Nanobody Swaps Against a Beta-Lactamase-Related Protein: Questions and Predictions

The target is a beta-lactamase-related domain-containing protein from Mycobacteriaceae.

Target sequence: MPGDPTATVWASTFVPAKSPIPGYGQDGYSVAWVDTPDGRLQVLVLGPRPEPGTVGRVVEKTLGDIATVVFEGDPT

Starting nanobody, numbered sequentially along the chain shown: QVQLVESGGSLVQPGGSLRLSCAASGRTAYIFSRGWFRQAPGKEREFVAAIVLIFDIKNYADSAKGRFTLSRDNTKNTVYLQMNSLKPDDTAVYYCAASRSLSGELTRDDAAYWGQGTQVTVSS

In silico complex, binder last:
Amino acid sequence: MPGDPTATVWASTFVPAKSPIPGYGQDGYSVAWVDTPDGRLQVLVLGPRPEPGTVGRVVEKTLGDIATVVFEGDPT
Amino acid sequence: QVQLVESGGSLVQPGGSLRLSCAASGRTAYIFSRGWFRQAPGKEREFVAAIVLIFDIKNYADSAKGRFTLSRDNTKNTVYLQMNSLKPDDTAVYYCAASRSLSGELTRDDAAYWGQGTQVTVSS
């Protein structure tokens, strides 16, 4: 699939616990279910917990030593 | 576009050990769960073990617990299944599978990608 697809948040939750991933979510982190042209994904979130309907992108990042994708909301 | 390639299947004696490898290539950032299924002749493909890479959450079928161990090398995008104390009942084609979900559960219906399989034969 090309690029960083647009994504719309279907649902999200905040986990108020330290993430097991170094350098990410040390004071808590969010998980979102997002709709993309290729279907629904469950991904970690960069930034604050997004409300349903928030538009953003699925972006490739390295968290720890693992390549993965995260949701990042569009600038407002 | 993810390709999964298994290796390591072999003929072994009962009580022996094998390590299976599954190398992933392509857009691997979209893979969240990776695991192993197996299919013996005349049986349905069954779950063996899976890992959610980000959280290092491992799940094993009852038939694998205590004998099989998942591990991984993230720099090679490779997941391993160490199989110890092998029995004739472990004879099967072992398939690597991957899904695009963080659910932690890798089912036949959730797998988005499959390898071609590697034969494990445990001789009587």

Every structure and every binding outcome described here is computed; none has been measured in a laboratory.

1. Would the p.Phe32Lys, p.Phe55Tyr, p.Asp56Gly, p.Ser101Ala variant bind the target less well than the starting design, the first reference?

Prediction: No, it would bind far better, and it becomes the reference. In CDR1, Phe32 packs on the target's Val69, whereas Lys32 hydrogen-bonds to the target's Thr68 and, through its side chain, to the backbone of Val69. In CDR2, Tyr55 keeps the target's Pro20 but loses Tyr29 and Leu44, and residue 56 has no steady contact before or after. In CDR3, Ser101 only grazes the target's Gln42, while Ala101 packs on its Trp33. Lysine's polar, charged end probably suits the hydrogen-bonding groups near Thr68, but four swaps share the credit.

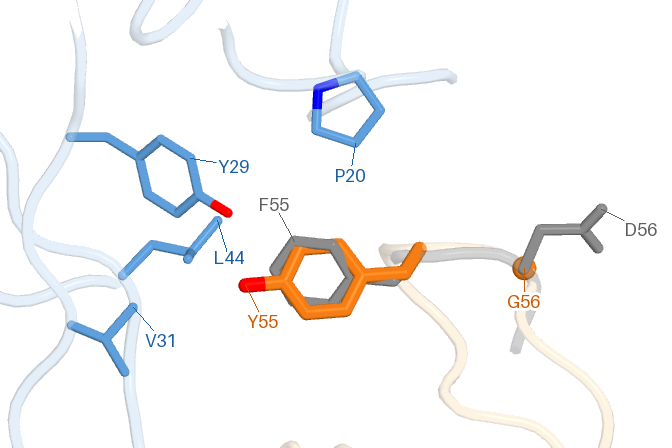
p.Phe55Tyr and p.Asp56Gly near the target's Pro20, Tyr29, Val31 and Leu44, with the old side chains gray, the new ones orange and the target's residues blue. The close-ups each come from a single predicted structure, whose polar contacts are dashed; a bond that most other predictions lack is treated as absent in the text.

2. What are p.Tyr30Trp and p.Tyr55Phe, made together, likely to do to binding?

Prediction: Likely enhance it, and this design becomes the reference. In CDR1, Tyr30 packs on the target's Leu41 and Val69. Trp30 keeps both and adds Pro5, Thr36, Asp38 and Val58. In CDR2, Phe55 holds the target's Pro20 and adds Ile21 and Tyr29. Binder Arg27 also comes to pack on the target's Asp38. Tryptophan's larger aromatic surface may explain the wider contact at position 30, though the two swaps are not separated.

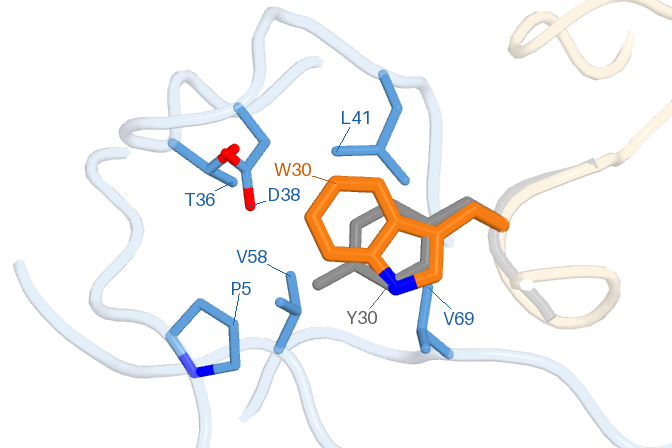
p.Tyr30Trp with the target's Pro5, Thr36, Asp38, Leu41, Val58 and Val69.

3. Is the p.Arg27Ala, p.Ile54Val, p.Leu102Phe, p.Ser103Asn variant predicted to strengthen or weaken binding to the target?

Prediction: Predicted to weaken it greatly; the reference stays. In CDR1, Arg27 forms a salt bridge with the target's Asp38, and Ala27 touches nothing steadily. In CDR2, Val54 keeps the target's Ile21 and Ile66, gains Thr68, and loses Leu44 and Leu63. In CDR3, Phe102 adds the target's Leu44 but gives up a backbone hydrogen bond to Gln42, and residue 103 loses a slight touch on Gln42. Alanine has no charge to pair with Asp38, a plausible part of the loss, though nothing here isolates it.

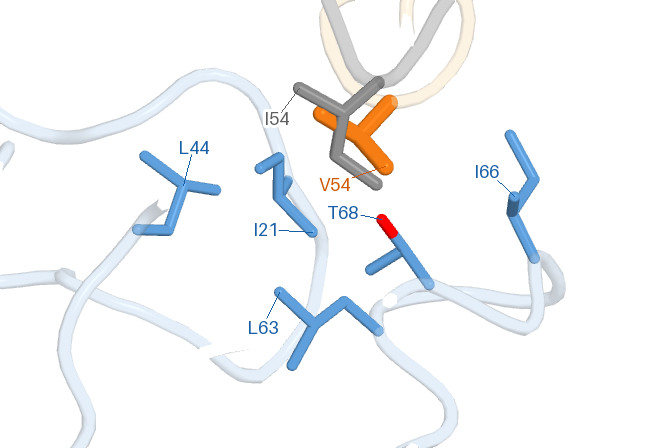
p.Ile54Val with the target's Ile21, Leu44, Leu63, Ile66 and Thr68.

4. Hey, p.Arg27Leu with p.Trp30Met: good idea or bad idea for binding?

Prediction: Bad idea; binding drops sharply and the reference is kept. Both residues sit in CDR1. In the reference, Arg27 pairs with the target's Asp38, and Trp30 spreads over Pro5, Thr36, Asp38, Leu41, Val58 and Val69. The new complex is not modelled confidently, so its contacts cannot be read. One likely factor is that the pair of swaps removes both a positive charge and a broad aromatic ring.

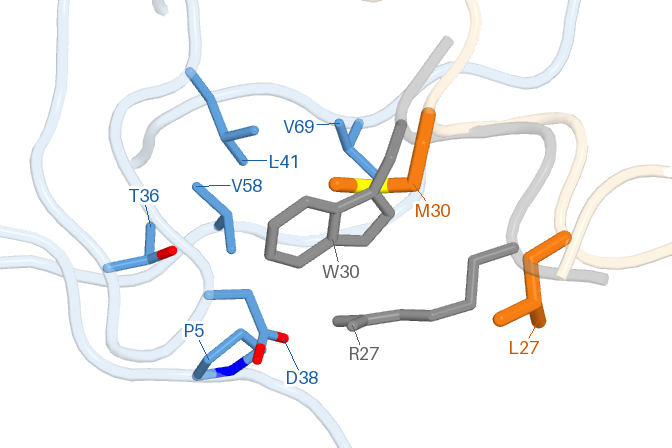
p.Arg27Leu and p.Trp30Met with the target's Pro5, Thr36, Asp38, Leu41, Val58 and Val69.

5. Up, down, or flat: binding after p.Arg27His, p.Ala29Asn, p.Lys32Phe and p.Ile54Glu?

Prediction: Down, by a wide margin, so the reference is unchanged. Before the swaps, three CDR1 residues are engaged: Arg27 with the target's Asp38, Ala29 with Glu60, Thr68 and the backbone of Val69, and Lys32 with Thr68 and Val69. In CDR2, Ile54 packs among the target's Ile21, Leu44, Leu63 and Ile66. Afterwards the placement is too uncertain to assign contacts. A negatively charged glutamate is probably a poor match for that greasy patch, but the four effects cannot be told apart.

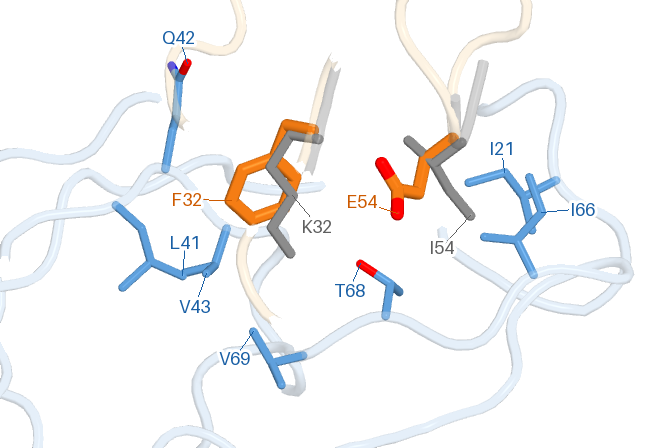
p.Lys32Phe and p.Ile54Glu, laid onto the earlier design's pose, with the target's Ile21, Leu41, Gln42, Val43, Ile66, Thr68 and Val69.

6. Would the p.Phe55Asn, p.Arg100Val, p.Ala101Leu, p.Leu102Ile variant bind less well than the reference?

Prediction: Yes, far less well; the reference stands. In CDR2, Phe55 packs on the target's Pro20, Ile21 and Tyr29, and Asn55 has no steady contact. In CDR3, Val100 loses Arg100's bonds to the target's Asp38 and Gln42, Leu101 loses Trp33, and Ile102 leaves Gln42 and Val43 for Leu41. The whole binder shifts, and Arg27 trades its salt bridge with Asp38 for one with the target's Glu60. Valine cannot replace arginine's polar contacts, which may contribute.

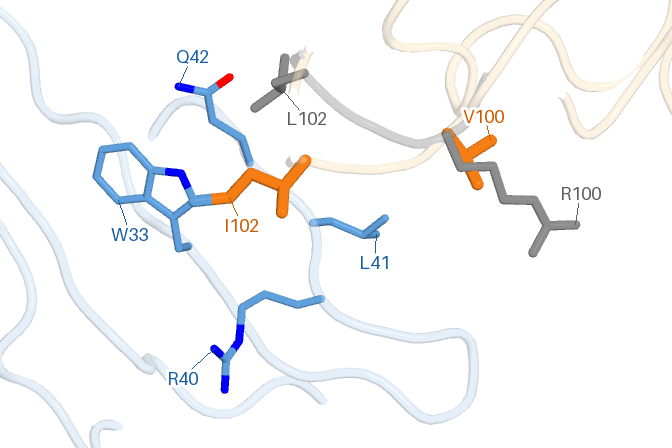
p.Arg100Val and p.Leu102Ile with the target's Trp33, Arg40, Leu41 and Gln42, the old binder laid onto the new pose.

7. What are p.Ala29Ser, p.Ile54Val, p.Phe55Tyr and p.Arg100Pro likely to do to binding?

Prediction: Likely diminish it greatly, leaving the reference in place. In CDR1, Ser29 keeps its old contacts and adds hydrogen bonds to the target's Glu60 and Thr68. In CDR2, Val54 exchanges the target's Leu63 for Thr68, and Tyr55 adds Leu44. In CDR3, Pro100 merely grazes the target's Leu41 and Gln42, losing the bond to Asp38's backbone and the backbone pairing with Gln42. Proline lacks arginine's long charged side chain, so position 100 is the likeliest weak point, though not a proven one.

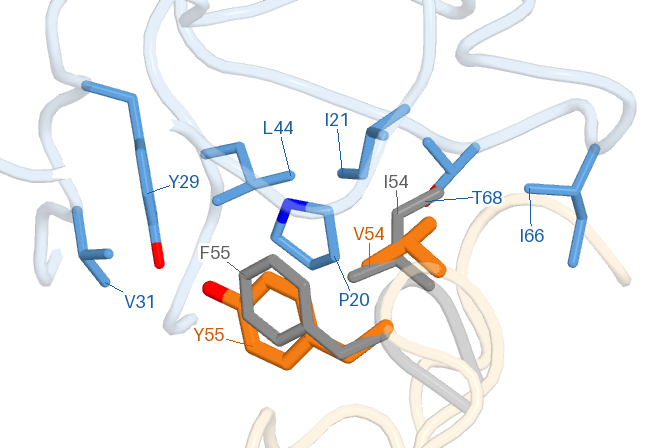
p.Ile54Val and p.Phe55Tyr with the target's Pro20, Ile21, Tyr29, Val31, Leu44, Ile66 and Thr68.

8. Is the p.Trp30Tyr, p.Lys32Gln, p.Leu53Pro, p.Ala101Val variant predicted to strengthen or weaken binding?

Prediction: Predicted to weaken it by a large amount; the reference remains. In CDR1, Tyr30 keeps the target's Leu41, Val58 and Val69 but loses Pro5, Thr36 and Asp38. Gln32 gives up Thr68 and Val69 for the backbone of Gln42. CDR2 residue 53 only brushes the target's Ile66 either way, and Val101 in CDR3 still packs on Trp33. Tyrosine's smaller ring probably covers less of the target, but the swaps come as a group.

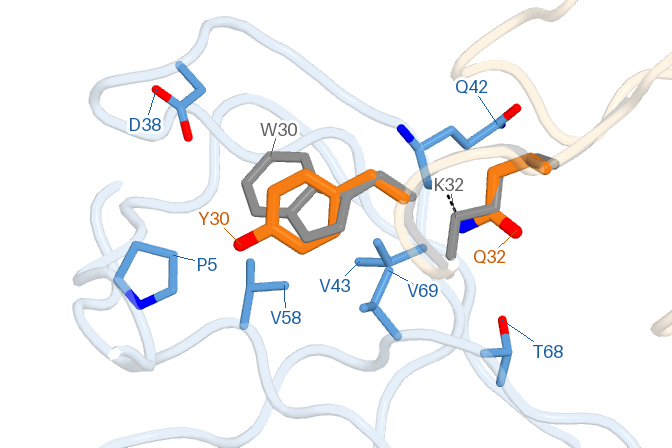
p.Trp30Tyr and p.Lys32Gln with the target's Pro5, Asp38, Gln42, Val43, Val58, Thr68 and Val69.

9. Hey, p.Leu53Gln, p.Phe55Ala and p.Leu102Phe: good idea or bad idea for binding?

Prediction: Bad idea; binding drops, and the reference is retained. In CDR2, Gln53 brushes the target's Ile66 just as Leu53 did, while Ala55 keeps only a faint touch on Pro20, losing Ile21 and Tyr29. In CDR3, Phe102 holds its backbone hydrogen bond to the target's Gln42 and adds Val31 and Leu44. Alanine is probably too small to fill phenylalanine's place, and the extra packing at 102 does not rescue the predicted result.

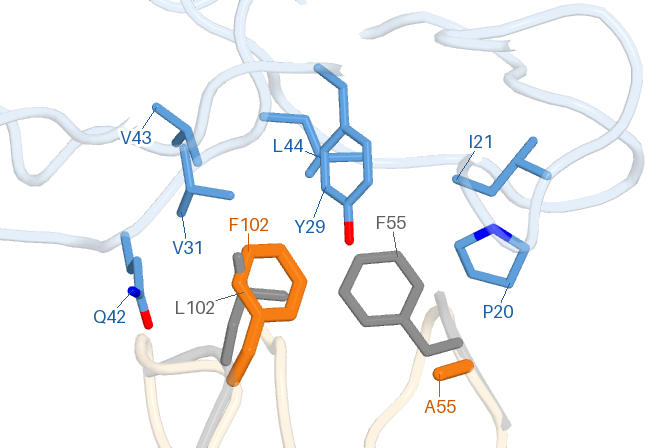
p.Phe55Ala and p.Leu102Phe with the target's Pro20, Ile21, Tyr29, Val31, Gln42, Val43 and Leu44.

10. Up, down, or flat: binding after p.Lys32Gln, p.Lys58Ile, p.Arg100Gln and p.Ala101Val?

Prediction: Down, so the reference does not change. In CDR1, Gln32 again trades the target's Thr68 and Val69 for the backbone of Gln42. In CDR3, Gln100 keeps Leu41 and the backbone pairing with Gln42 but loses the bond to Asp38's backbone, and Val101 stays on Trp33. CDR2 residue 58 has no steady contact before or after. Glutamine is shorter than lysine or arginine and uncharged, which may explain the lost bonds.

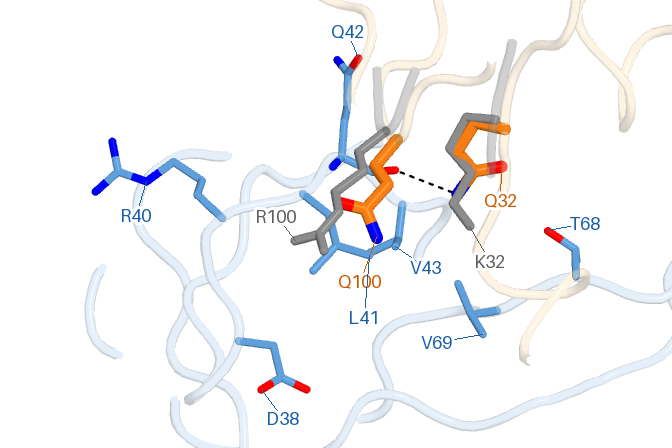
p.Lys32Gln and p.Arg100Gln with the target's Asp38, Arg40, Leu41, Gln42, Val43, Thr68 and Val69.

11. Would the p.Leu53Tyr, p.Ala101Asn variant bind less well than the reference?

Prediction: Yes, much less well; the reference holds. In CDR2, Tyr53 brushes the target's Ile66 no more firmly than Leu53. In CDR3, Asn101 leaves the target's Trp33 to pack on Gln42 and hydrogen-bond to its backbone. Binder Trp30 also loses the target's Thr36 and Asp38. Polar asparagine is probably a poorer partner for Trp33 than alanine, and the new hydrogen bond does not make up for it in the prediction.

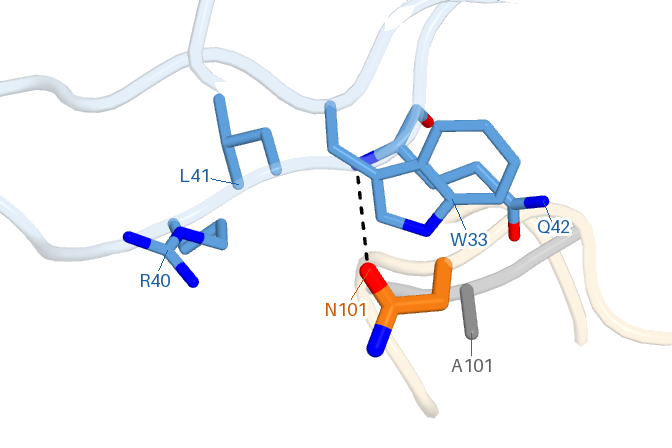
p.Ala101Asn with the target's Trp33, Arg40, Leu41 and Gln42.

12. What are p.Arg27Tyr and p.Leu102Phe likely to do to binding?

Prediction: Likely diminish it severely, so neither is carried forward. In CDR1, Tyr27 turns from the target's Asp38 to Glu60, where it packs and hydrogen-bonds. In CDR3, Phe102 keeps Leu102's contacts with the target's Gln42 and Val43 and adds Leu44. Binder Trp30 loses Thr36 and Asp38, and Lys32 loses its bond to Thr68. Neutral tyrosine cannot form a salt bridge with Asp38, a reasonable suspect for the loss.

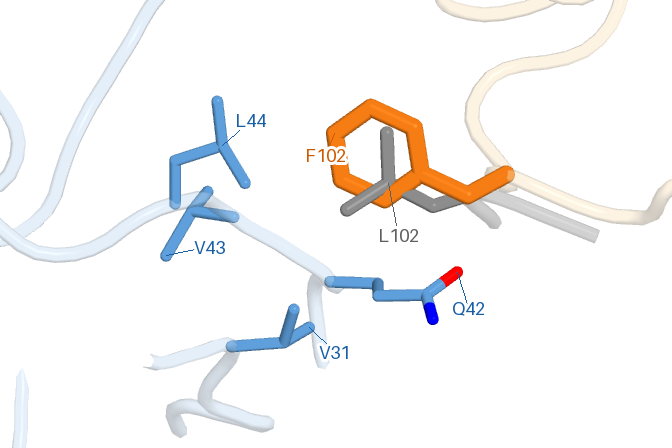
p.Leu102Phe with the target's Val31, Gln42, Val43 and Leu44.

13. Is the p.Ala29His, p.Lys32Arg, p.Phe55Leu, p.Arg100Tyr variant predicted to strengthen or weaken binding?

Prediction: Predicted to weaken it heavily; the reference survives. In CDR1, His29 keeps Ala29's contacts and adds the target's Ala67, while Arg32 packs on Val69 but bonds to the backbone of Gln42 instead of to Thr68 and Val69. In CDR2, Leu55 barely reaches the target's Pro20 and Tyr29. In CDR3, Tyr100 has no steady contact. Arg32 keeps the positive charge, so charge alone is probably not what Lys32 provides.

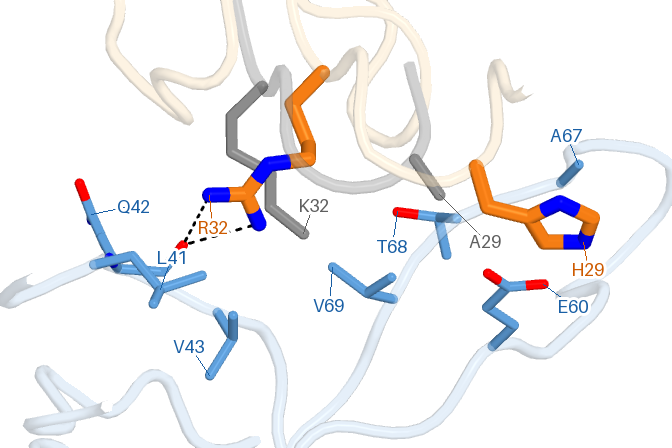
p.Ala29His and p.Lys32Arg with the target's Leu41, Gln42, Val43, Glu60, Ala67, Thr68 and Val69.

14. Hey, p.Ile54Val, p.Lys58Ile and p.Ala111Ile: good idea or bad idea for binding?

Prediction: Good idea; affinity rises, and this design becomes the reference. In CDR2, Val54 keeps the target's Ile21, Leu44 and Leu63 but no longer packs on Ile66. Residue 58, also in CDR2, and residue 111, in CDR3, touch nothing steadily before or after. The contacts do not explain the gain, and no single swap can claim it.

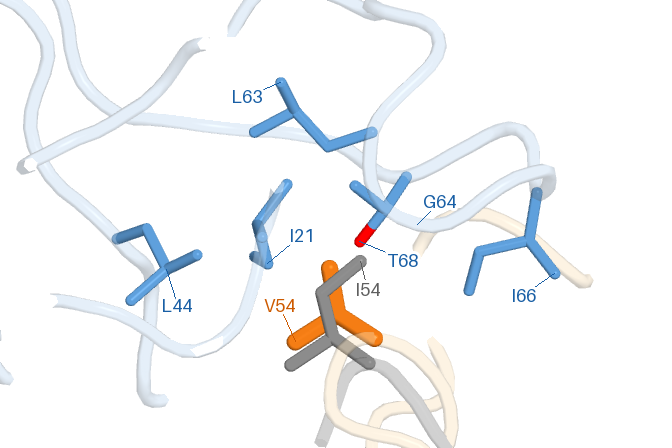
p.Ile54Val with the target's Ile21, Leu44, Leu63, Gly64, Ile66 and Thr68.

15. Up, down, or flat: binding after p.Phe55Trp, p.Arg100Phe and p.Leu102Ile?

Prediction: Down, and steeply; the reference stays put. In CDR2, Trp55 keeps Phe55's contacts and adds the target's Leu44. In CDR3, Phe100 only skims the target's Gln42, losing Leu41 and the bond to Asp38's backbone, while Ile102 keeps Gln42 but loses Val43 and Leu44. Phenylalanine has no charged group to replace arginine's, which may matter more than the added packing at 55.

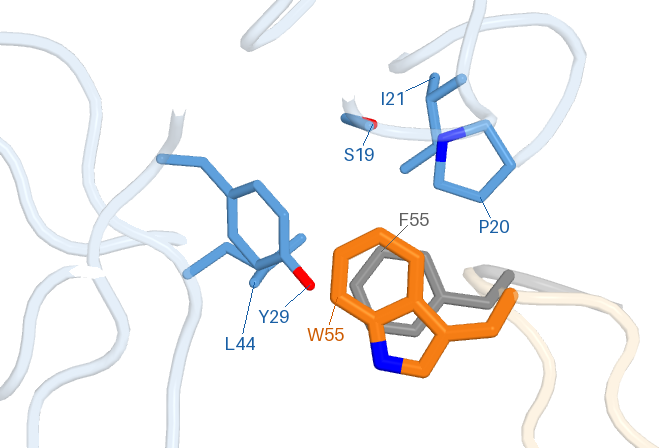
p.Phe55Trp with the target's Ser19, Pro20, Ile21, Tyr29 and Leu44.

16. Would the p.Lys32Tyr, p.Ala101Gly variant bind less well than the reference?

Prediction: Yes, far less well, and the reference is kept. In CDR1, Tyr32 loses the target's Thr68, though it packs on Val43 and its side chain bonds to the backbones of Leu44 and Val69. In CDR3, Gly101 leaves Trp33 and merely grazes Gln42. Binder Arg27 also loses its salt bridge with Asp38. Glycine has no side chain to cover Trp33, a likely but unisolated cause.

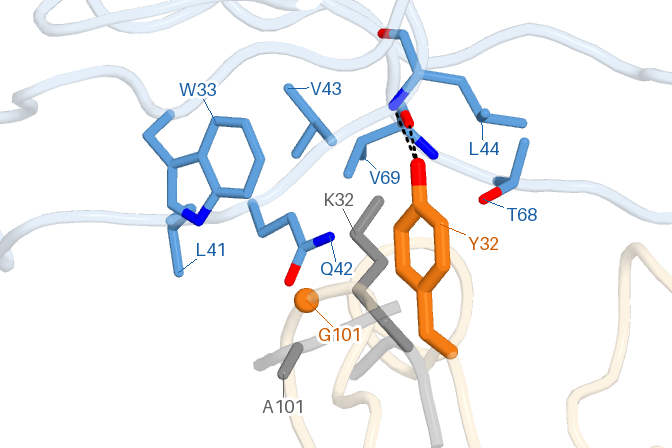
p.Lys32Tyr and p.Ala101Gly with the target's Trp33, Leu41, Gln42, Val43, Leu44, Thr68 and Val69.

The best design overall is the one from question 14, predicted to bind far better than the starting nanobody.

Final sequence: QVQLVESGGSLVQPGGSLRLSCAASGRTAWIKSRGWFRQAPGKEREFVAAIVLVFGIINYADSAKGRFTLSRDNTKNTVYLQMNSLKPDDTAVYYCAASRALSGELTRDDIAYWGQGTQVTVSS

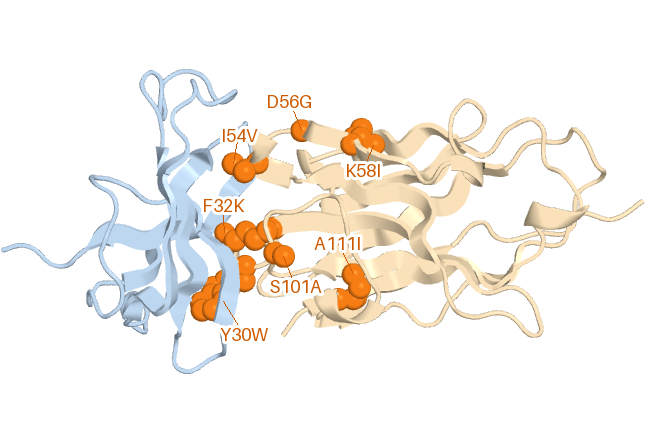
The whole final complex, with the target pale blue, the binder pale orange and the side chains that differ from the start shown as orange spheres.

What does this target want from a binder? Every design changes several residues, so these lessons are what the predictions favor, not isolated effects. In CDR1, they favor a positive arginine at 27 facing the target's Asp38, a small alanine at 29 beside Glu60 and Thr68, a broad tryptophan at 30, and lysine at 32 bonding to Thr68 and Val69. Arginine, glutamine, tyrosine and phenylalanine at 32 all appear in weaker designs.

In CDR2, they favor a branched, greasy side chain at 54, where valine and isoleucine both serve, and phenylalanine at 55 against Pro20, Ile21 and Tyr29. Tyrosine at 55 gives mixed results. In CDR3, they favor arginine at 100, which reaches Asp38's backbone, alanine at 101 on Trp33, and leucine at 102 along Gln42, Val43 and Leu44.

The predictions advise against removing the charge at 27 or 100, placing a negative charge at 54, or shrinking 55. They also warn that added contacts, as with phenylalanine at 102 or tryptophan at 55, do not guarantee a better design.